Scientist: An exposed tryptophan on a helix marks this site on the YCII-related domain-containing protein from Phycisphaerales.

The target is: MASRQIILFQPSDPEDASAGMVELGSPGSIEQKLRAYNIAADGGKGALGTISLYGPGLVIEVPSASDQVNQLMASVDDEETAWPVLARICREQGWKLMDPESGRTFM

The starting antibody Fv is: VH: EVQLEQSGAELMKPGASVKISCKATGYTSSSLKLEWIKQRPGHSLEWIGEIQVGKGTAYYNEKVKGKVTFTADASSNTAYMQLSSLTSEDSAVYYCARDNEVLDYWGQGTTLTVSS VL: DIELTQSPATLSVTPGDSVSLSCRASQSVFFGFHWYQQKSHESPRLLIKYIDWLESGIPSRFSGSGSGTDFTLSINSVETEDFGVYFCQQSWDFPFTFGGGTKLDIK

Structure prediction before any mutation:
């Protein structure tokens, strides 16, 4: 089963997705925000440098080596479940999605 | 605020080539992506392709391969679409539109008439 | 290519009527689905992005709904300025494709 990768980021200008990005916050603050979408750690210890957050049809990897996270990688396993959740996150948090292979931006 | 100004109507003979321009104004930063859309009377809107003005990168609908060439002048935020070997099937209104994830600003359209 | 099929082709109504316009995709387009309005002798105009996100400046009588392959544009209490042609569009995959349009006419 192939997972699709997508990047979550926050643009510096919400009206121009190509204008650059601002930080999303600290790993802890991101973990707290994502809990509202049923995306959370499963209680296991992760490897140093990342935290894996598990959600509906997706996994989000949060870099944890710095207190300033600029972007997240999401792995989409179940498209029918995951894309609506990601769209809701983007709408509510002001984040956008980017296909890392094509550079196309959504939301 | 953002405005897309297209070149004027063209009347062409079969076999000729034509170049249509689209200039963006009110745009102050970052790369400009423009989509080209064909509208024939009695037909749906048809996506021709995309030009990324700053990079010069172009993507074409496979159906227009060999018919259409995009170019751009980044210093003036102007894109160009050249149609070659014109036939009556190319008679249409051609729009450029800014792609900011969706087509949020559209040019006024350029009418191309190909007749003998 | 993802085919979008709009129905009905023409819809004749009296101002004040409420209407629904249908668009069906040949495969799932997830959130990459949008609605445009084109009045006579004008360029298309964005109405609704990402299924149900109303564009700034568009009256609240317009709404979008649907998921996956089946989408609906609703107009609550049609006004005289709403007559024209409505197109659906998908931006999920290249080539971008449009529906054939629904013409909204005065009865």

Colleague: The structures and outcomes all come from computation, with nothing measured experimentally. Numbering is sequential along each chain; H: and L: mark the antibody's heavy and light chains, and target residues have no prefix.

Scientist: What about H:serine 29 to asparagine with L:phenylalanine 94 to leucine? The serine grazes Asp16, and the ring rests against Arg104.

Colleague: That design ranks lower than the start, which remains the baseline. No reliable pose emerges to explain why.

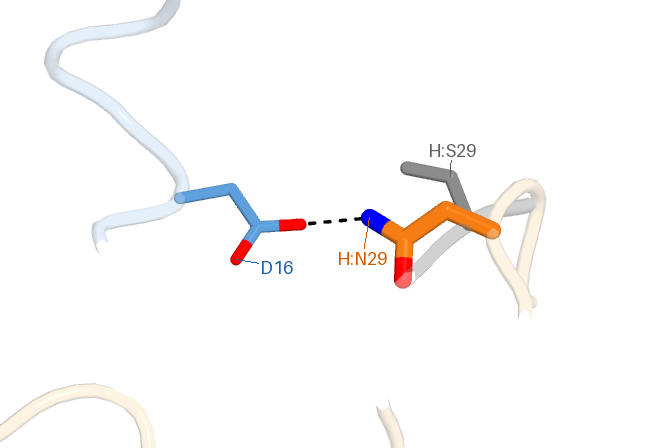
H:serine 29 to asparagine near Asp16, with the old side chain gray, the new one orange and the target blue. Dashes in these pictures mark polar contacts in a single prediction; some don't hold up in repeat predictions, and the text doesn't count them.

Scientist: And L:phenylalanine 30 to tyrosine with L:tryptophan 53 to glutamate? The first lies against Glu79 and Trp83, the second against Arg91.

Colleague: It is a far poorer predicted binder. Its placement is uncertain, and neither replacement can be singled out.

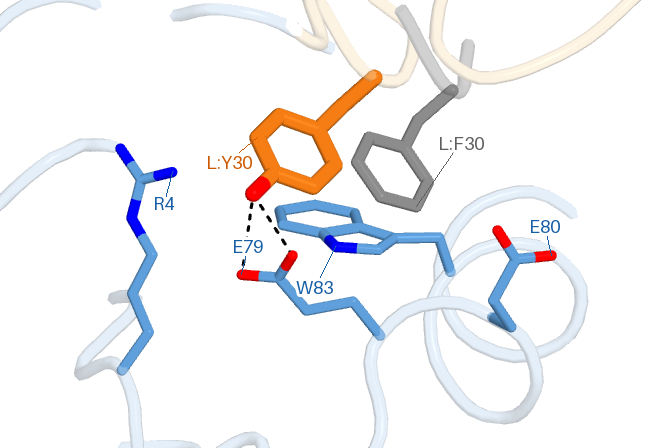
L:phenylalanine 30 to tyrosine, with Arg4, Glu79, Glu80 and Trp83.

Scientist: Take H:serine 31 to asparagine and L:serine 91 to asparagine. H:Ser31 brushes Ser18, while the L:Ser91 backbone hydrogen-bonds to Arg104.

Colleague: This outperforms in silico and becomes the baseline. H:Asn31 rests on Ser18 and hydrogen-bonds to its backbone, L:Asn91 keeps the Arg104 bond, and L:Phe96 now meets Arg104. The longer reach of H:Asn31 may help, though the replacements come together.

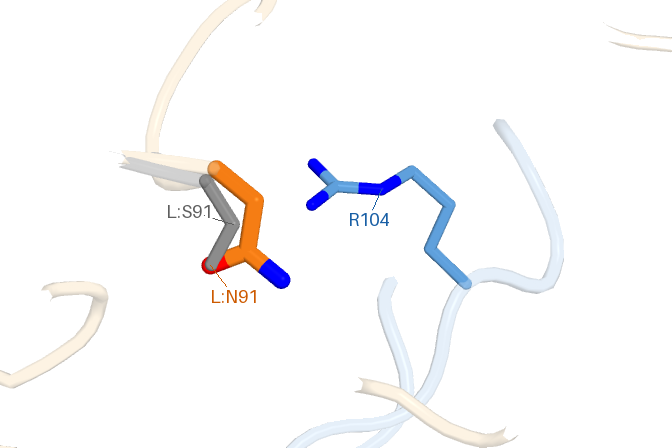
L:serine 91 to asparagine beside Arg104.

Scientist: L:Phe30 now touches Glu79, Glu80 and Trp83. What does L:phenylalanine 30 to leucine do?

Colleague: The design is expected to be a much weaker binder. Leucine retains Glu79 and Trp83 but loses Glu80, suggesting that a broad ring covers this helix better.

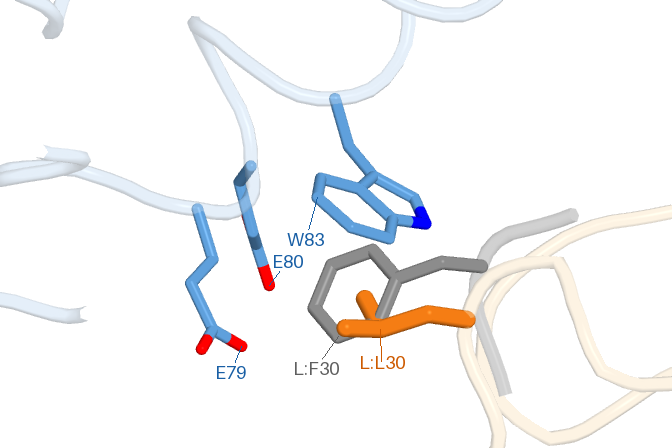
L:phenylalanine 30 to leucine, with Glu79, Glu80 and Trp83.

Scientist: Suppose this baseline takes L:phenylalanine 30 to tyrosine and L:tryptophan 53 to glutamate. The phenylalanine has those helix contacts, and the tryptophan now lies against Met107.

Colleague: It underperforms in silico. L:Tyr30 hydrogen-bonds to Glu79 but loses Glu80, L:Glu53 scarcely reaches Met107, and H:Glu101 loses its bond to Thr105. The lost packing may outweigh the new bond.

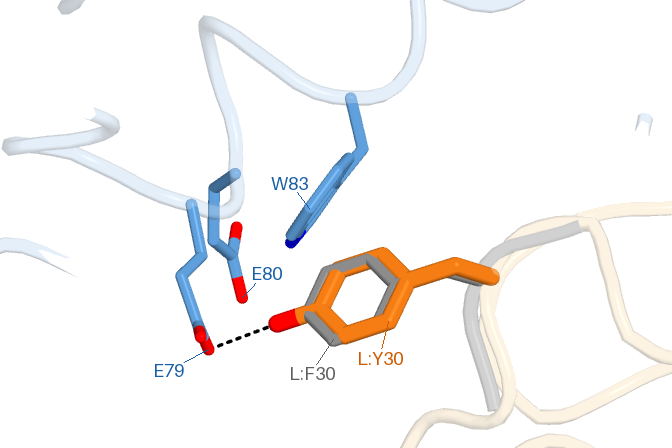
L:phenylalanine 30 to tyrosine, with Glu79, Glu80 and Trp83.

Scientist: How about L:asparagine 91 to serine with L:phenylalanine 94 to tyrosine? Both contact Arg104, by backbone and ring respectively.

Colleague: That ranks lower. The backbone bond survives, tyrosine adds a hydrogen bond to Arg104, and L:Trp92 reaches Arg4. However, L:Phe30 loses Glu80, which might offset those gains.

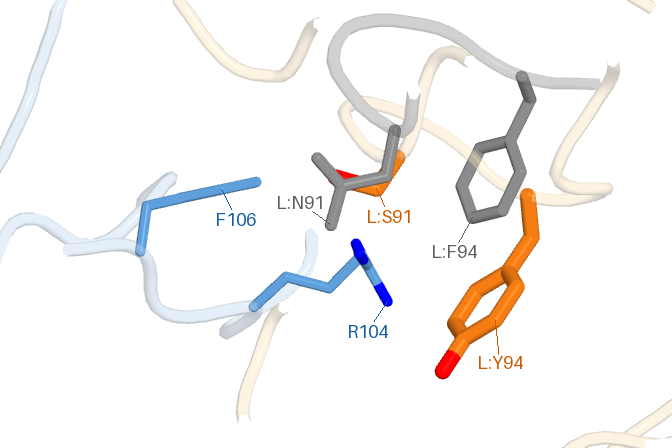
L:asparagine 91 to serine and L:phenylalanine 94 to tyrosine, with Arg104 and Phe106.

Scientist: Consider H:asparagine 31 to aspartate with H:arginine 98 to lysine. The asparagine bonds to Ser18's backbone, and the arginine skims Glu15.

Colleague: The result is a poorer predicted binder. H:Asp31 hardly meets Ser18, and H:Lys98 has no consistent contact. Losing the amide's hydrogen-bond donor is one possible cause.

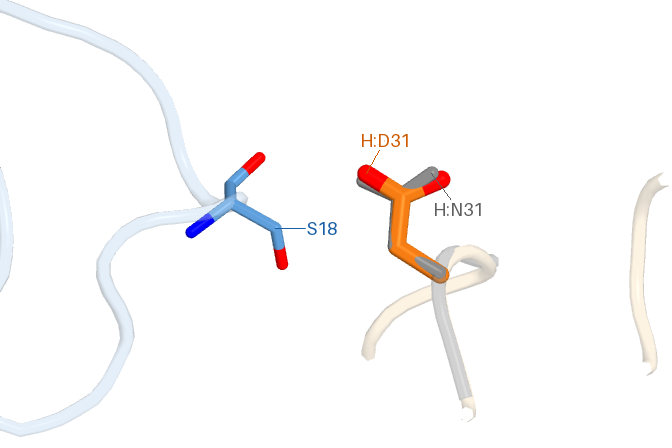
H:asparagine 31 to aspartate beside Ser18.

Scientist: What of L:phenylalanine 31 to serine with L:tyrosine 50 to arginine? L:Phe31 nestles among Trp83, Ala87, Leu97, Phe106 and Met107. L:Tyr50 touches the last two and bonds to Met107's backbone.

Colleague: It ranks far lower, without a dependable pose. Taking both rings off a hydrophobic patch probably sacrifices much of its burial.

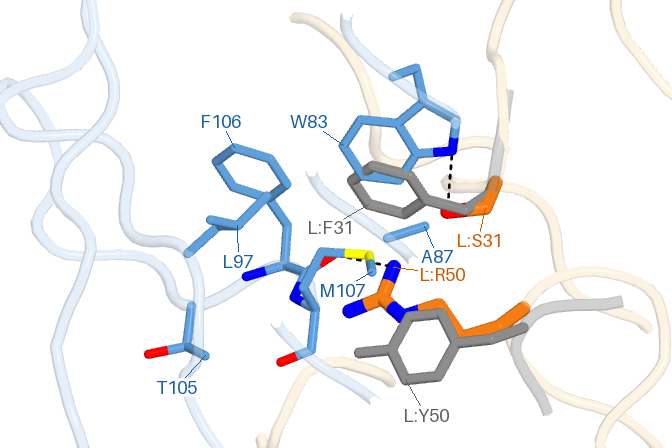
L:phenylalanine 31 to serine and L:tyrosine 50 to arginine, with Trp83, Leu97, Phe106 and Met107.

Scientist: And H:asparagine 100 to arginine with L:phenylalanine 94 to leucine? The asparagine bonds to the Glu15 and Ala17 backbones, and the ring leans on Arg104.

Colleague: This is a better predicted binder, so both carry forward. H:Arg100 forms a salt bridge with Glu15, and leucine still touches Arg104. The pose shifts: L:Ser28 bonds to Glu79, L:Phe30 trades Glu80 and Trp83 for Arg4 and Val76, and L:Phe31 leaves Met107. Arginine plausibly suits the acidic loop, but its share is unresolved.

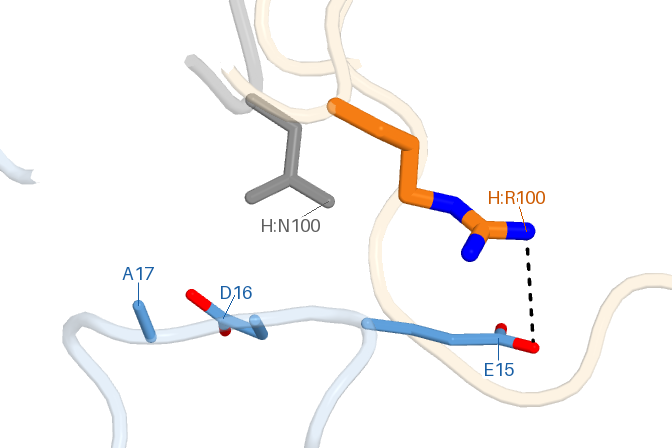
H:asparagine 100 to arginine, with Glu15, Asp16 and Ala17.

Scientist: L:Phe96 also sits against Arg104. What follows from L:phenylalanine 96 to leucine?

Colleague: The design ranks higher and becomes the baseline. Leucine only grazes Arg104, but H:Ser29 bonds to Asp16, H:Asn31 meets Ser18 and H:Glu101 meets Lys96. The new L:Ser28 and L:Phe30 contacts disappear. Perhaps less bulk lets the heavy chain settle closer.

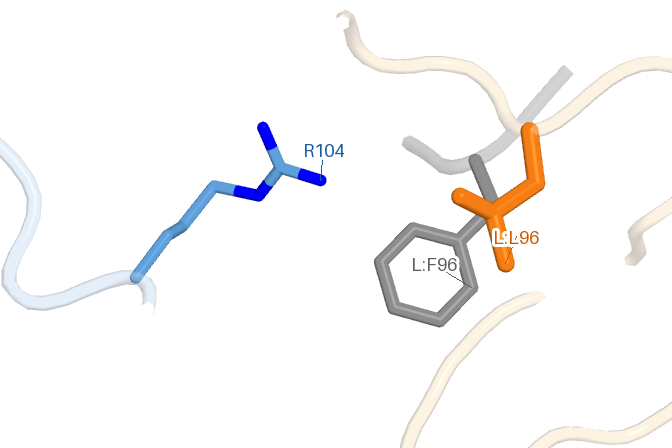
L:phenylalanine 96 to leucine beside Arg104.

Scientist: Take H:arginine 100 to asparagine with L:leucine 94 to arginine. H:Arg100 now lies along Glu15 and bonds to its backbone, while the leucine touches Arg104.

Colleague: A much weaker binder is expected. H:Asn100 merely brushes the loop, H:Glu101 loses Met107, and L:Arg94 puts positive charge beside Arg104, probably repelling it.

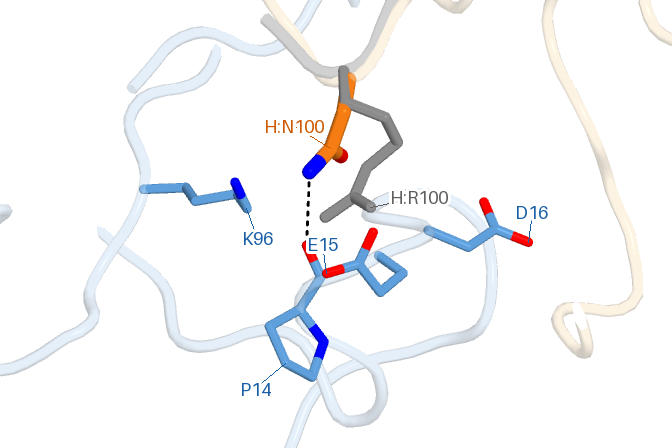
H:arginine 100 to asparagine, with Pro14, Glu15, Asp16 and Lys96.

Scientist: What about L:phenylalanine 31 to histidine with L:leucine 94 to glycine? The ring contacts Trp83, Ala87, Leu97 and Phe106, and the leucine contacts Arg104.

Colleague: It underperforms badly in silico. Histidine keeps only Trp83, adding a hydrogen bond there, and glycine's backbone bonds to Arg104. Heavy-chain bonds to Asp16 and Ser18 vanish. A polar ring likely suits the hydrophobic patch poorly, though glycine may contribute.

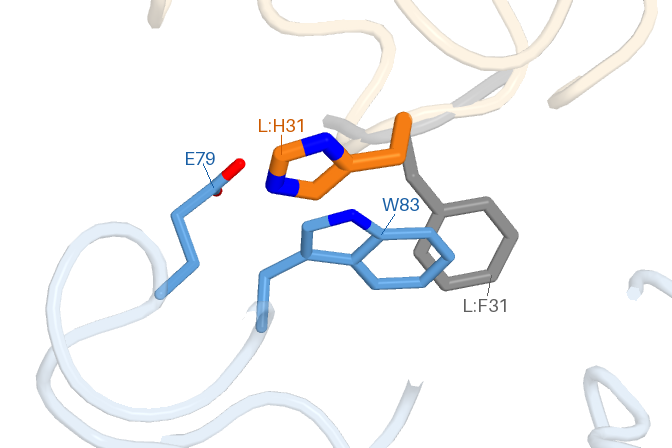
L:phenylalanine 31 to histidine near Glu79 and Trp83, with the old binder laid onto the new pose.

Scientist: And L:leucine 94 to tyrosine alone, at that Arg104 contact?

Colleague: That ranks lower. Tyrosine still touches Arg104 and the light chain gains contacts, but heavy-chain packing against Ser18, Lys96 and Met107 is lost. The larger ring may tilt the antibody.

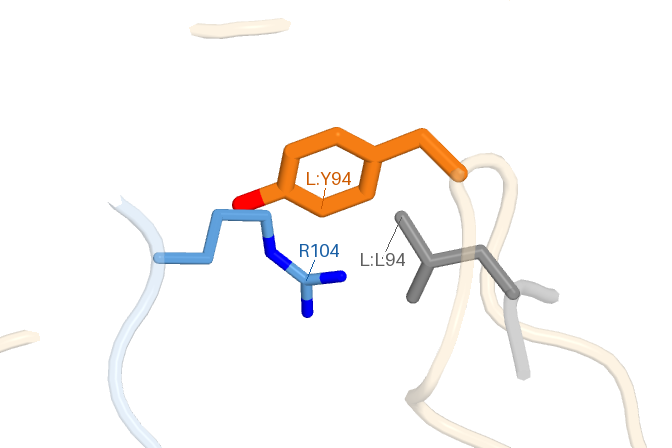
L:leucine 94 to tyrosine beside Arg104.

Scientist: Consider H:tyrosine 27 to proline with H:asparagine 31 to leucine. The originals hydrogen-bond to Asp13 and Ser18 respectively.

Colleague: It ranks about level, and the baseline stays. Neither new residue holds a contact, but the pose shifts, bringing H:Leu32 to Asp16, L:Ser28 to Glu79 and L:Phe30 to Arg4. These may compensate for the losses.

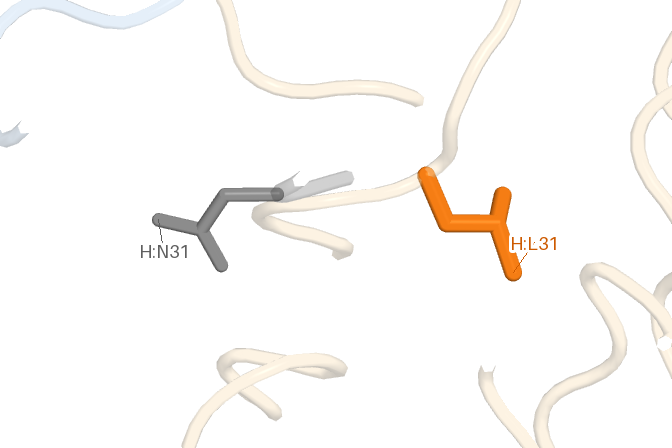
H:asparagine 31 to leucine, with the old binder laid onto the new pose and no target residue close enough to draw.

Scientist: What of H:arginine 98 to tyrosine with L:tyrosine 50 to arginine? H:Arg98 has no lasting target contact, while L:Tyr50 rests on Met107 and bonds to its backbone.

Colleague: This is a far poorer predicted binder, with no trustworthy pose. Both designs containing L:Arg50 fare similarly, hinting that Met107 favors the ring, but neither isolates it.

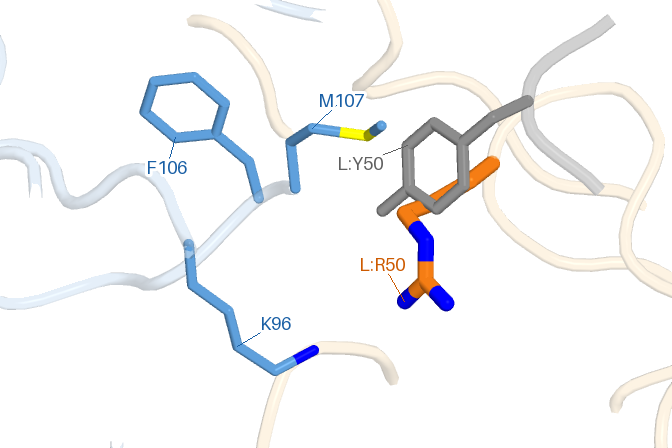
L:tyrosine 50 to arginine, with Lys96, Phe106 and Met107.

Scientist: How does H:arginine 100 to methionine fare, given arginine's packing and backbone bond at Glu15?

Colleague: Its rank is essentially unchanged, so arginine stays. Methionine still lies against Glu15, while other contacts shift toward the light chain. Length may matter more here than charge.

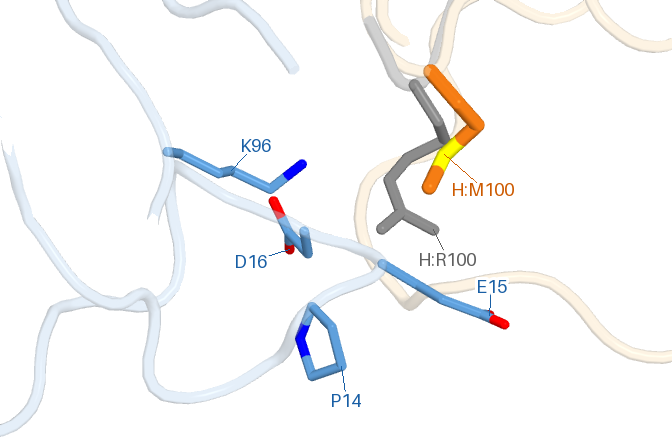
H:arginine 100 to methionine, with Pro14, Glu15, Asp16 and Lys96.

Scientist: And L:asparagine 91 to glutamine, where the backbone bonds to Arg104?

Colleague: It ranks far lower. That bond persists and the light chain gains packing, but H:Ser29 loses its bond to Asp16 and H:Asn31 leaves Ser18. The local contact doesn't explain this; the extra length might displace the heavy chain.

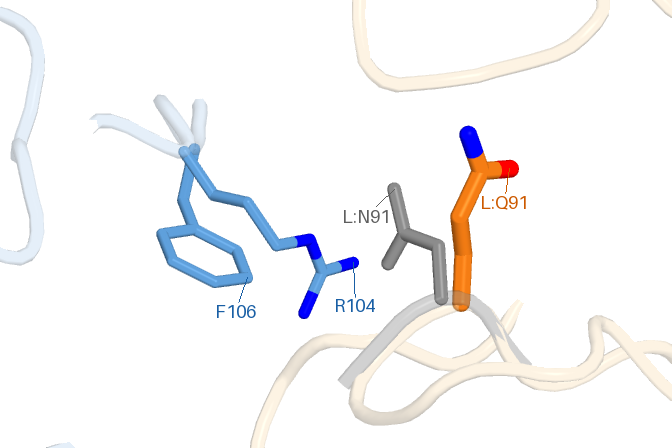
L:asparagine 91 to glutamine, with Arg104 and Phe106.

Scientist: Which design is best overall?

Colleague: The one carrying H:Asn31, H:Arg100, L:Asn91, L:Leu94 and L:Leu96. It ranks far higher than the start, and its interface is confidently predicted.

Its sequence is: VH: EVQLEQSGAELMKPGASVKISCKATGYTSSNLKLEWIKQRPGHSLEWIGEIQVGKGTAYYNEKVKGKVTFTADASSNTAYMQLSSLTSEDSAVYYCARDREVLDYWGQGTTLTVSS VL: DIELTQSPATLSVTPGDSVSLSCRASQSVFFGFHWYQQKSHESPRLLIKYIDWLESGIPSRFSGSGSGTDFTLSINSVETEDFGVYFCQQNWDLPLTFGGGTKLDIK

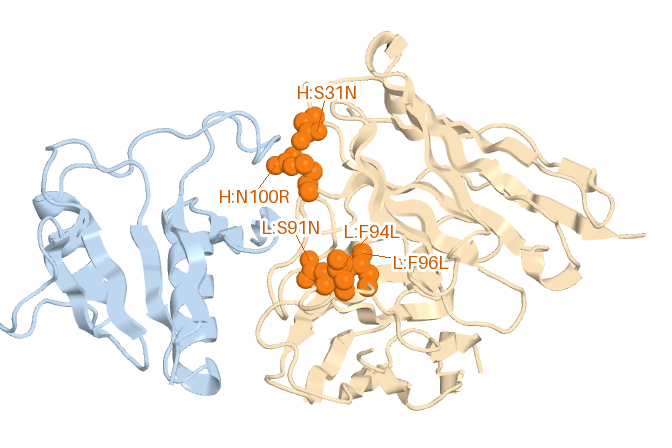
The final complex, with the target pale blue, the binder pale orange and side chains differing from the start as orange spheres.

Scientist: So what does this target want from a binder?

Colleague: The predictions favor aromatic cover around Trp83 and Met107: phenylalanines at L:30 and L:31, supported by L:Tyr50, L:Trp53 and L:Trp92. H:Glu101 and L:Asp52 pair with Lys96 and Arg91, although neither is varied.

Near Arg104, they favor modest size, with leucines at L:94 and L:96 and asparagine at L:91. Glu15 suits a long side chain at H:100, either arginine or methionine. H:Tyr27, H:Ser29 and H:Asn31 hydrogen-bond to the same loop, though a shifted pose does about as well without those bonds.

The predictions argue against leucine at L:30, glutamine at L:91 and tyrosine at L:94. Paired replacements also caution against polar residues at L:31, charges in place of the rings at L:50 and L:53, and positive charge beside Arg104.